The starting design was an 89-residue minibinder with three helices, modelled against a polyhydroxyalkanoic acid system protein from Pseudomonadota. All structures and binding outcomes described here are computational predictions, and none comes from an assay.

Target sequence: MSDIHARKTHNLTLEEAKQTAQKLADQLQKEFQLDSQWQGNTLNFTRSGVKGKLDVTDKDVTVDISLGFMLKAFKGKIQAEIDKNIDKMFA

Starting binder sequence: MSEESRRGMRLGIRLADAEEAADEIDRRNAGSDSPEARRFARETAEFVAALHRTPQDDYDRSHELMMAFLKRAGKKHPRLRALYEKYRQ

In silico complex, binder last:
């Protein structure tokens, strides 16, 4: 199971929700070199030690992130930051 | 992004790099009972335990712990030595 899980309903269309997810991906690539790739309506993020995905539907968005054993020490802080960002972006 | 969030993200990325290198070393050591393999496993476990005892927002202390681990383990492991040199600046 993932270390970080967040789900939020939204009132966007599927296309608007995917565009929102793509904007996040662009910023993460620019600032932190976190590569992403779509598989259908799932945006996969990869970097050494971290694997994540963001599943988009026309009703909700779901985030799942797996953390390596070193990053698990920061699980609580990462969870809080993800919750805050998802609430803000998909409001 | 706040200054605190940016500092936390940068530390996280550096830790992820260290973890990938440590995983590679662990894979090469799989099944080995050599003194070197045991020492590396001990050093890694001690470092991870120290991270868990450190407040999550004390990024300076966590970074110091990571740098100490990279320096010590990097004496025998070129990939960890390279990360030490990369991040000591």
């Amino acid at each position: 199971m993932s270390d970080i899980h967040a789900r939020k309903t939204h009132n966007l269309t599927l296309e608007e929700a995917k565009q929102t997810a793509q904007k996040l991906a662009d910023q993460l690539q620019k600032e932190f070199q976190l590569d992403s790739q779509w598989q259908g309506n799932t945006l996969n993020f990869t970097r050494s030690g971290v694997k994540g995905k963001l599943d988009v539907t026309d009703k909700d968005v779901t985030v799942d992130i797996s953390l390596g054993f070193m990053l698990k020490a920061f699980k609580g802080k990462i969870q809080a930051e993800i919750d805050k960002n998802i609430d803000k972006m998909f409001a | 992004m706040s200054e605190e969030s940016r500092r936390g993200m940068r530390l996280g990325i550096r830790l992820a790099d260290a973890e990938e290198a440590a995983d590679e070393i662990d894979r090469r050591n799989a099944g080995s009972d050599s003194p070197e393999a045991r020492r590396f496993a001990r050093e890694t476990a001690e470092f991870v335990a120290a991270l868990h005892r450190t407040p999550q927002d004390d990024y300076d202390r966590s970074h110091e712990l990571m740098m100490a681990f990279l320096k010590r383990a990097g004496k025998k492991h070129p990939r960890l030595r390279a990360l030490y040199e990369k991040y000591r600046q």

The binder's first helix supplied much of the interface. Its M9 and I13 lay against target F32, while L11 and L15 met target F74. Binder E4, R6 and D17 formed salt bridges with target K77, E31 and R47, respectively, and binder E19 hydrogen-bonded to the backbone of target F69 and M70. The second helix rested on target F69, M70 and A73, and the loop after it placed binder Q56 beside target F74 and K77. Each trial was made from, and compared with, the best design so far, called the parent sequence.

The first trial, D17G, was predicted to weaken binding. The aspartate on the first helix had paired with target R47, and with glycine there the complex could not be modelled confidently. Losing the charge pair is a plausible cause, though glycine can also loosen a helix.

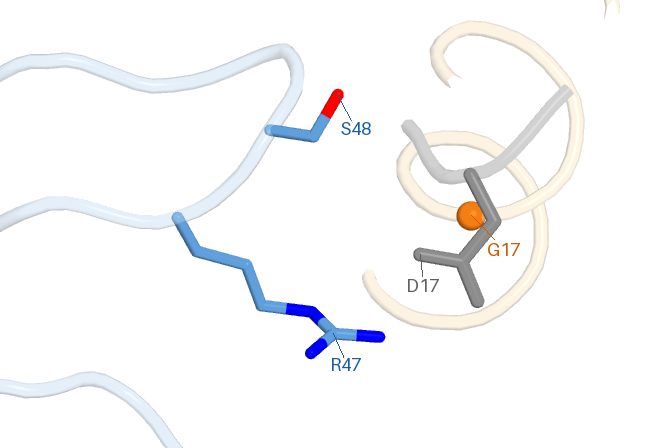
D17G is shown near target R47 and S48, with the old side chain in gray, the new residue in orange and target residues in blue. Only one of the repeated predictions is pictured each time, with dashes for its possible hydrogen bonds; the description keeps to bonds found in a majority of the models.

With I13H+Q56I, predicted affinity fell sharply. Binder I13 had touched target F32 and R47, while Q56 had hydrogen-bonded to the backbone of target A73 and K77. Histidine is more polar than isoleucine, and an isoleucine side chain cannot make glutamine's hydrogen bonds. No reliable binding arrangement emerged, and either substitution or both could have been responsible.

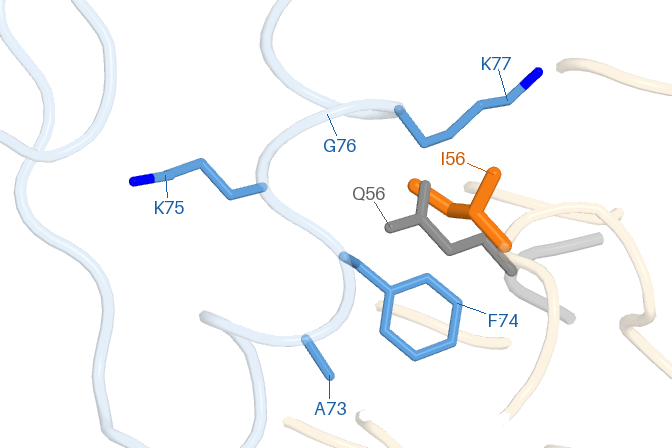
Q56I is shown beside the target stretch from A73 to K77.

Q56K, tried alone, scored below the parent sequence. The binder's placement became uncertain, leaving lysine's contacts unknown. Glutamine's neutral amide may suit the target backbone better than a longer, positively charged side chain, particularly next to target K77.

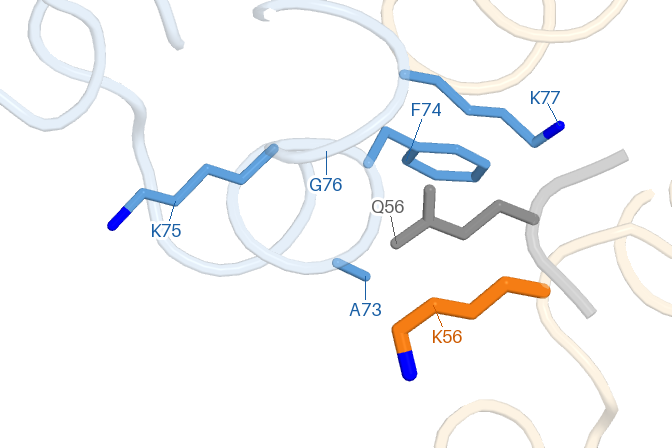
Q56K is shown with target A73, F74, K75, G76 and K77.

Q56Y also lowered predicted affinity, again without a dependable model of the complex. Tyrosine is uncharged and can hydrogen-bond, but its hydroxyl sits at the end of a rigid ring. This suggested that the size and bonding geometry of glutamine mattered at this loop position.

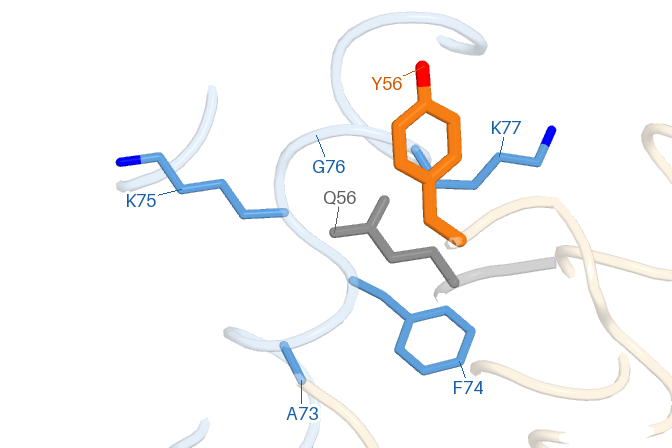
Q56Y is shown alongside target residues A73 through K77.

On the second helix, F47W was predicted to weaken binding. Binder F47 had rested against target M70, and the tryptophan variant could not be placed with confidence. The larger ring may have been hard to accommodate, either at the interface or within the binder.

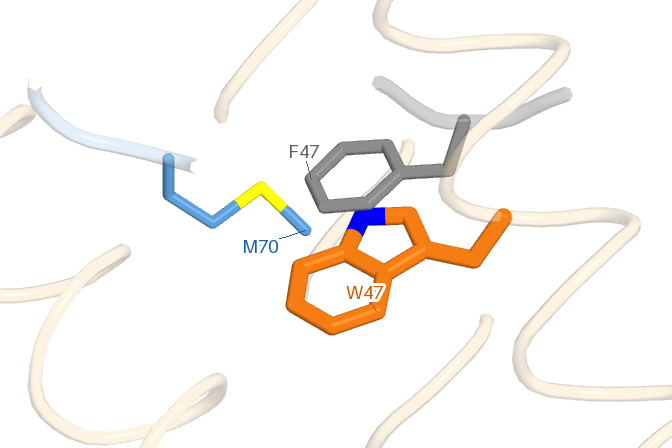
Binder F47W is shown next to target M70.

A16L was predicted to strengthen binding greatly. The alanine on the first helix had only grazed target S48 and L71, whereas leucine nestled against target R47, G49, V50 and L71. It probably filled a largely nonpolar space that a methyl group left open. Binder Q56 also gained a hydrogen bond to the backbone of target G76. This variant became the parent sequence.

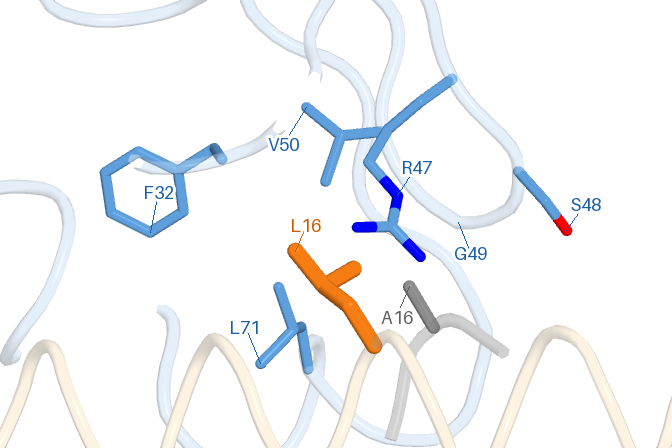
A16L is shown among target F32, R47, S48, G49, V50 and L71.

S2T left predicted affinity about the same. Neither serine nor threonine made a lasting target contact from this loop near the binder's amino terminus, and the substitution was not kept.

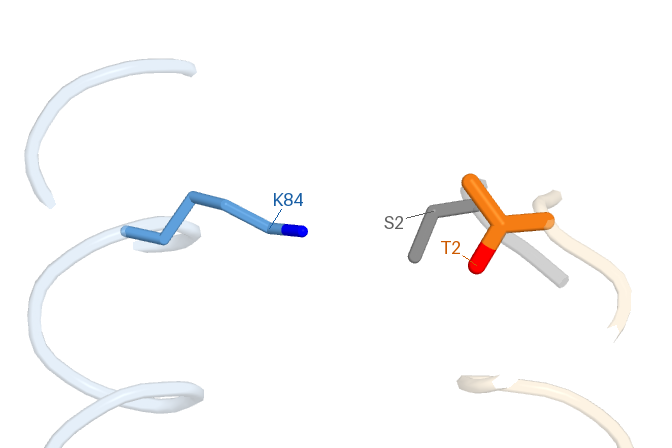
S2T is shown with target K84.

G12L+D23L scored above the parent sequence. On the first helix, G12 had scarcely reached target L71, while L12 lay against the hydrophobic target residues F74 and I78. Farther along, D23 had hydrogen-bonded to target S48, and L23 instead leaned on target S48 and F69. Hydrogen bonds shifted elsewhere too: binder E19 gained one to the backbone of target L71 and binder Y59 one to target K77, while those from S5 to target E81 and from Q56 to target G76 disappeared. Burying more nonpolar surface may explain the gain, but neither leucine was tested alone. Both were carried forward.

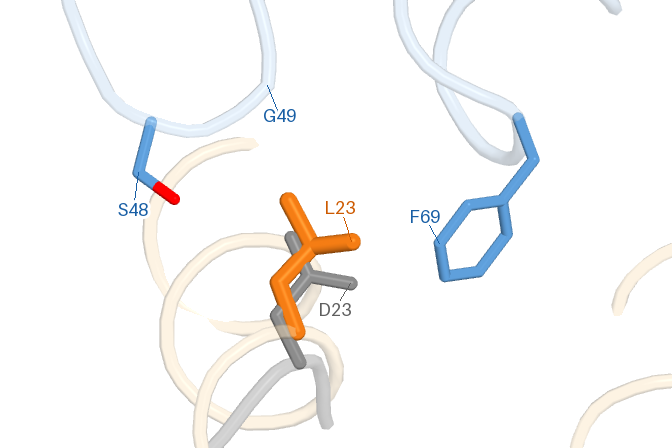
D23L is shown near target S48, G49 and F69.

Predicted affinity rose again with I13A. Both isoleucine and alanine touched target F32, so that contact did not explain the difference. Elsewhere, binder S5 recovered its hydrogen bond to target E81 and L16 regained contact with target G49, although binder E4 came near the like-charged target E81. The smaller side chain may have let the first helix settle more comfortably. A13 joined the parent sequence.

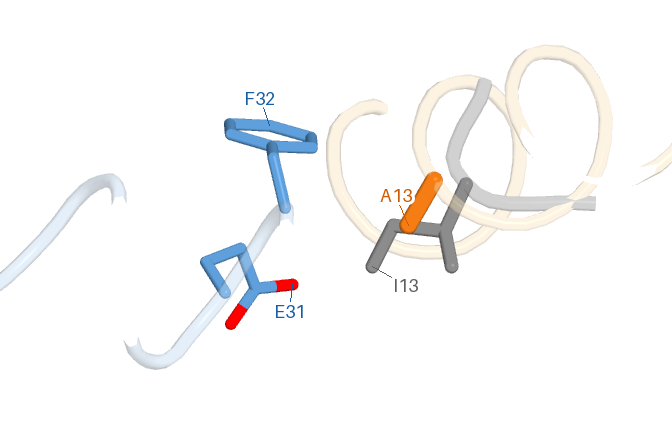
I13A is shown beside target E31 and F32.

M9L+T44K scored about level with the parent sequence. Binder M9 had pressed against target F32, whereas leucine only brushed target E31 and F32. On the second helix, K44 preserved threonine's contact with target F69. The salt bridge from E4 to target K77 and the hydrogen bond from S5 to target E81 were lost, but so was the close approach of E4 to target E81. These effects may have offset one another, and neither substitution was retained.

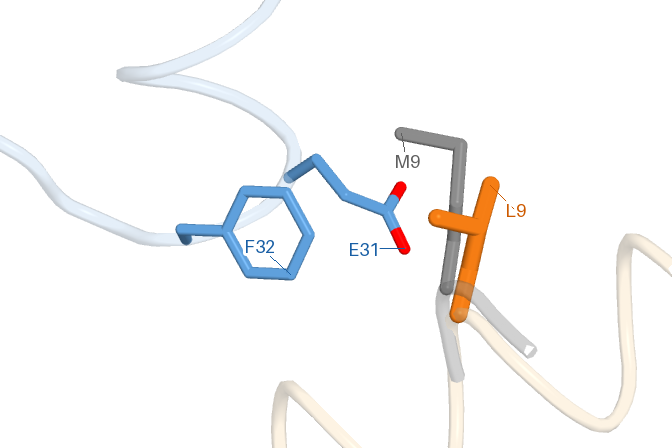
M9L is shown with target E31 and F32.

A18V made little difference to predicted binding. Valine reached from the first helix to target M70, which alanine had only skimmed. However, the binder's own F69 lost contact with that methionine, and L16 lost contact with target G49. The change looked like an exchange of contacts, and A18 stayed.

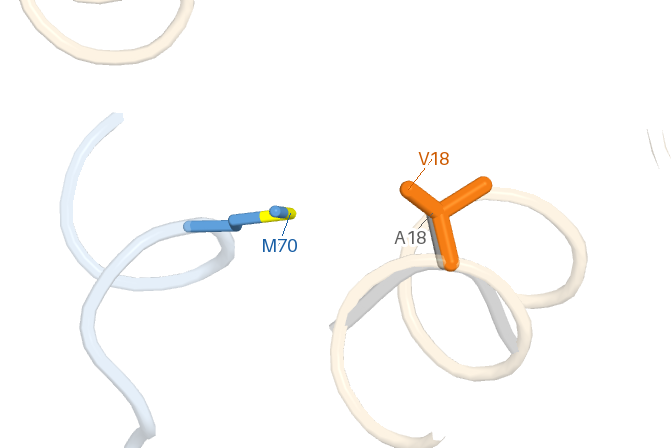
A18V is shown next to target M70.

With S32D, predicted affinity held roughly steady. This binder loop position had no consistent target contact before or after. A new contact between binder E20 and target R47 brought no evident benefit, and the parent sequence was unchanged.

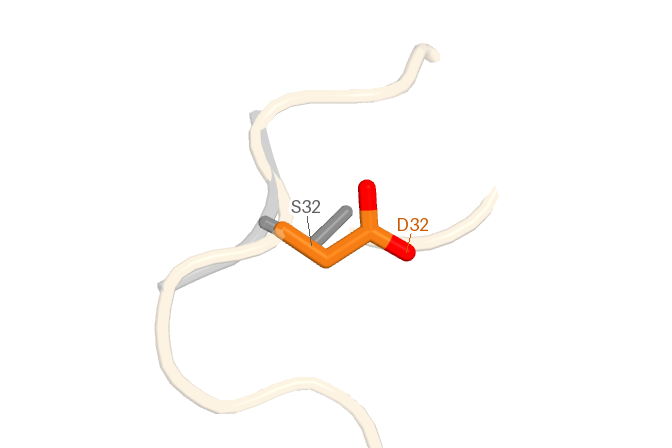
Binder S32D is shown with no target residue close enough to be drawn.

D17W scored below the parent sequence. Tryptophan found target Q33 but gave up the salt bridge to target R47. Binder L16 gained contact with target L71, while both L16 and E19 lost contact with target G49. Since a tiny replacement and a bulky one had both fared poorly here, the aspartate's pairing with arginine was probably worth keeping.

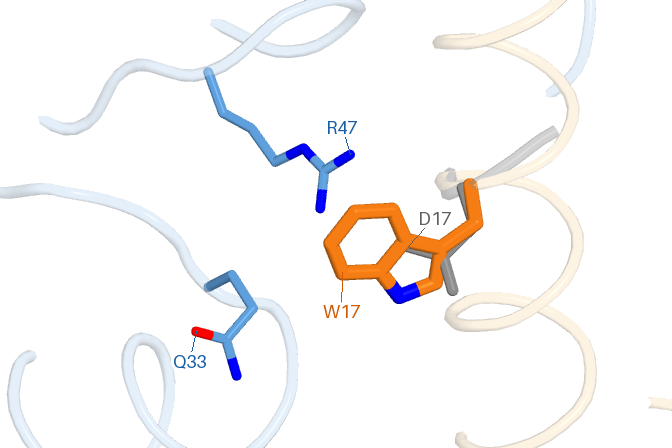
D17W is shown with target Q33 and R47.

G8L raised predicted affinity. Glycine had made no persistent target contact, whereas leucine extended from the first helix to target K77 and E81. Although charged at their tips, these residues have hydrocarbon stems that can support a leucine, and replacing glycine may also have steadied the helix. Binder M9 gained contact with target E81 and Q56 with target A73. Binder E4 no longer sat close to target E81, though Y59 lost its hydrogen bond to target K77. The substitution was carried forward.

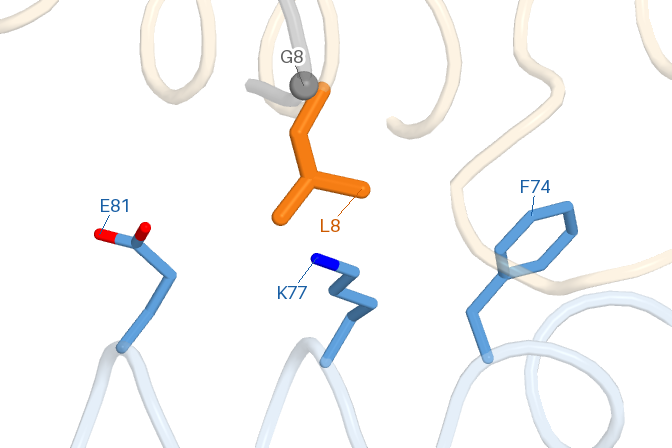
G8L is shown near target F74, K77 and E81.

S5Y was predicted to weaken binding. In the parent sequence, this serine near the start of the first helix hydrogen-bonded to target E81 and K84. Tyrosine lay against E81 but made neither bond, probably because its ring carried the hydroxyl too far out.

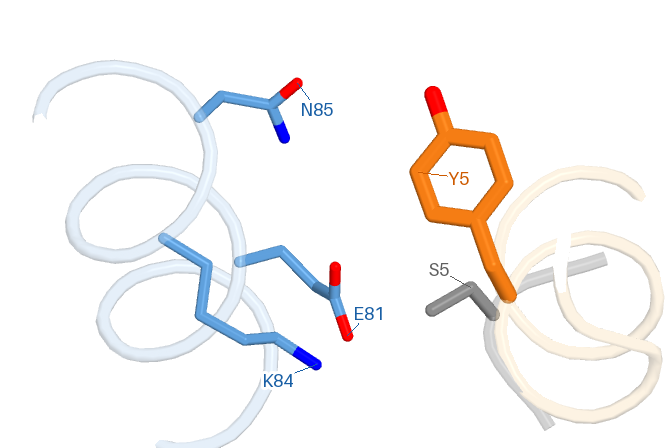
S5Y is shown with target E81, K84 and N85.

V48M produced no clear change in predicted affinity. From the second helix, methionine kept valine's contact with target F69 and also reached target M70. Binder L51 gained contact with target A73, while Q56 stopped resting against target K77. The extra reach apparently offered no net advantage, so valine remained.

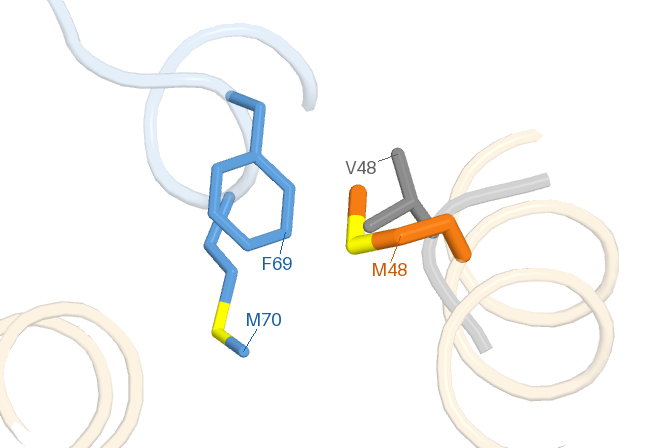
Binder V48M is shown beside target F69 and M70.

E19Q scored about the same as the parent sequence. Glutamine preserved the hydrogen bonds to the backbone of target F69 and M70 and still touched target G68, though no longer G49. Nearby, binder L16 traded contacts with target R47 and G49 for one with target F32. Hydrogen bonding thus seemed to matter more than negative charge at binder position 19. The glutamate was kept.

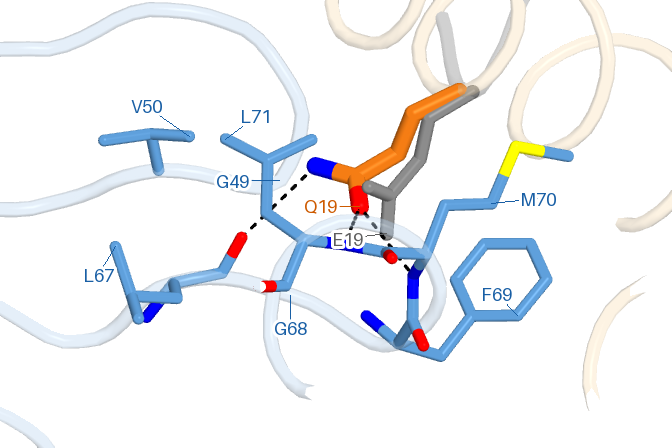
E19Q is shown with target G49, V50 and the stretch from L67 to L71.

Predicted affinity fell with L8Y. Tyrosine retained leucine's contacts with target K77 and E81, and it both touched target I78 and hydrogen-bonded to its backbone. Binder A18 and Y59 gained contacts as well. However, S5 lost its hydrogen bonds to target E81 and K84, and M9 lost contact with target E81. As with S5Y, disturbing those polar interactions may have cost more than the ring contributed.

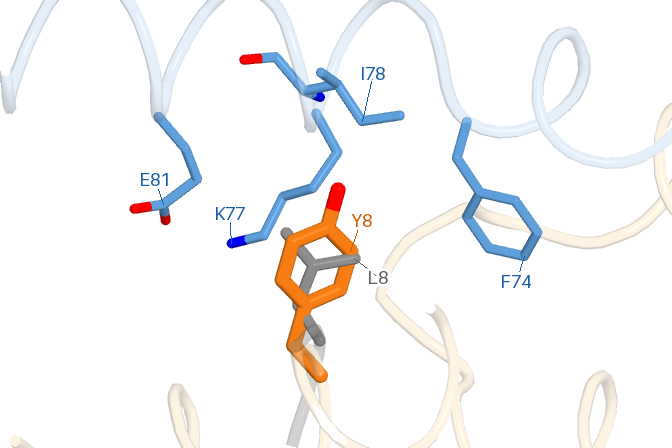
L8Y is shown among target F74, K77, I78 and E81.

E4Q left predicted binding essentially unchanged. The glutamate's salt bridge with target K77 disappeared, and glutamine found no regular partner. That bridge, at the very start of the first helix, apparently contributed little. The substitution was not adopted.

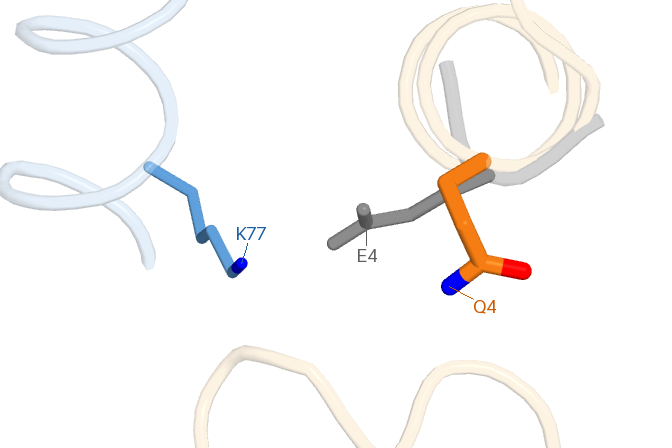
E4Q is shown near target K77.

The best design overall carried G8L+G12L+I13A+A16L+D23L, all on the first helix. It scored far above the starting design, and its interface was predicted with confidence.

Final binder sequence: MSEESRRLMRLLARLLDAEEAALEIDRRNAGSDSPEARRFARETAEFVAALHRTPQDDYDRSHELMMAFLKRAGKKHPRLRALYEKYRQ

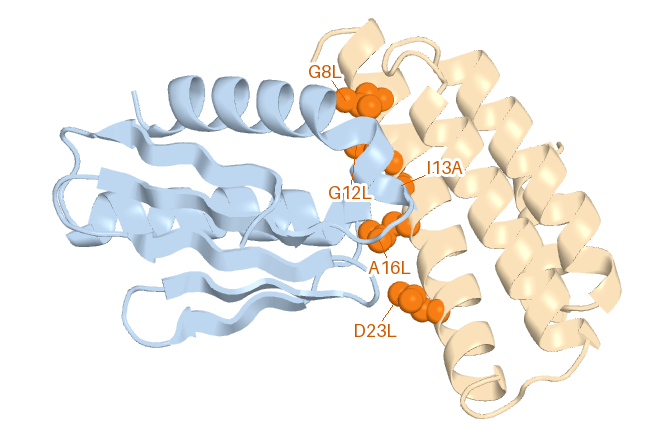
The whole final complex is shown with the target in pale blue, the binder in pale orange and the side chains that differ from the start as orange spheres.

Against this target, the predictions favored a first helix with a well-filled aliphatic face. The clearest case was leucine at binder position 16, against target R47, G49, V50 and L71. Leucine also suited position 8, beside target K77 and E81. The leucines at 12 and 23 helped when introduced together, ending up against target F74 and I78 and against target S48, respectively. Position 13, facing target F32, did better with a small alanine than with isoleucine. Around these, binder L11 and L15 covered target F74, while F47, V48 and L51 covered target F69 and M70.

The predictions also favored keeping particular polar groups on the binder: serine at 5 for target E81 and K84, aspartate at 17 for target R47, and glutamine at 56 for the backbone of target A73, G76 and K77. At 19, either glutamate or glutamine served to bond with the backbone of target F69 and M70. Extra bulk at binder positions 18 and 48 offered little, as did changes at 2, 4 and 32. The predictions argued against replacing D17 or Q56, and against tyrosine at 5 or 8 and tryptophan at 47.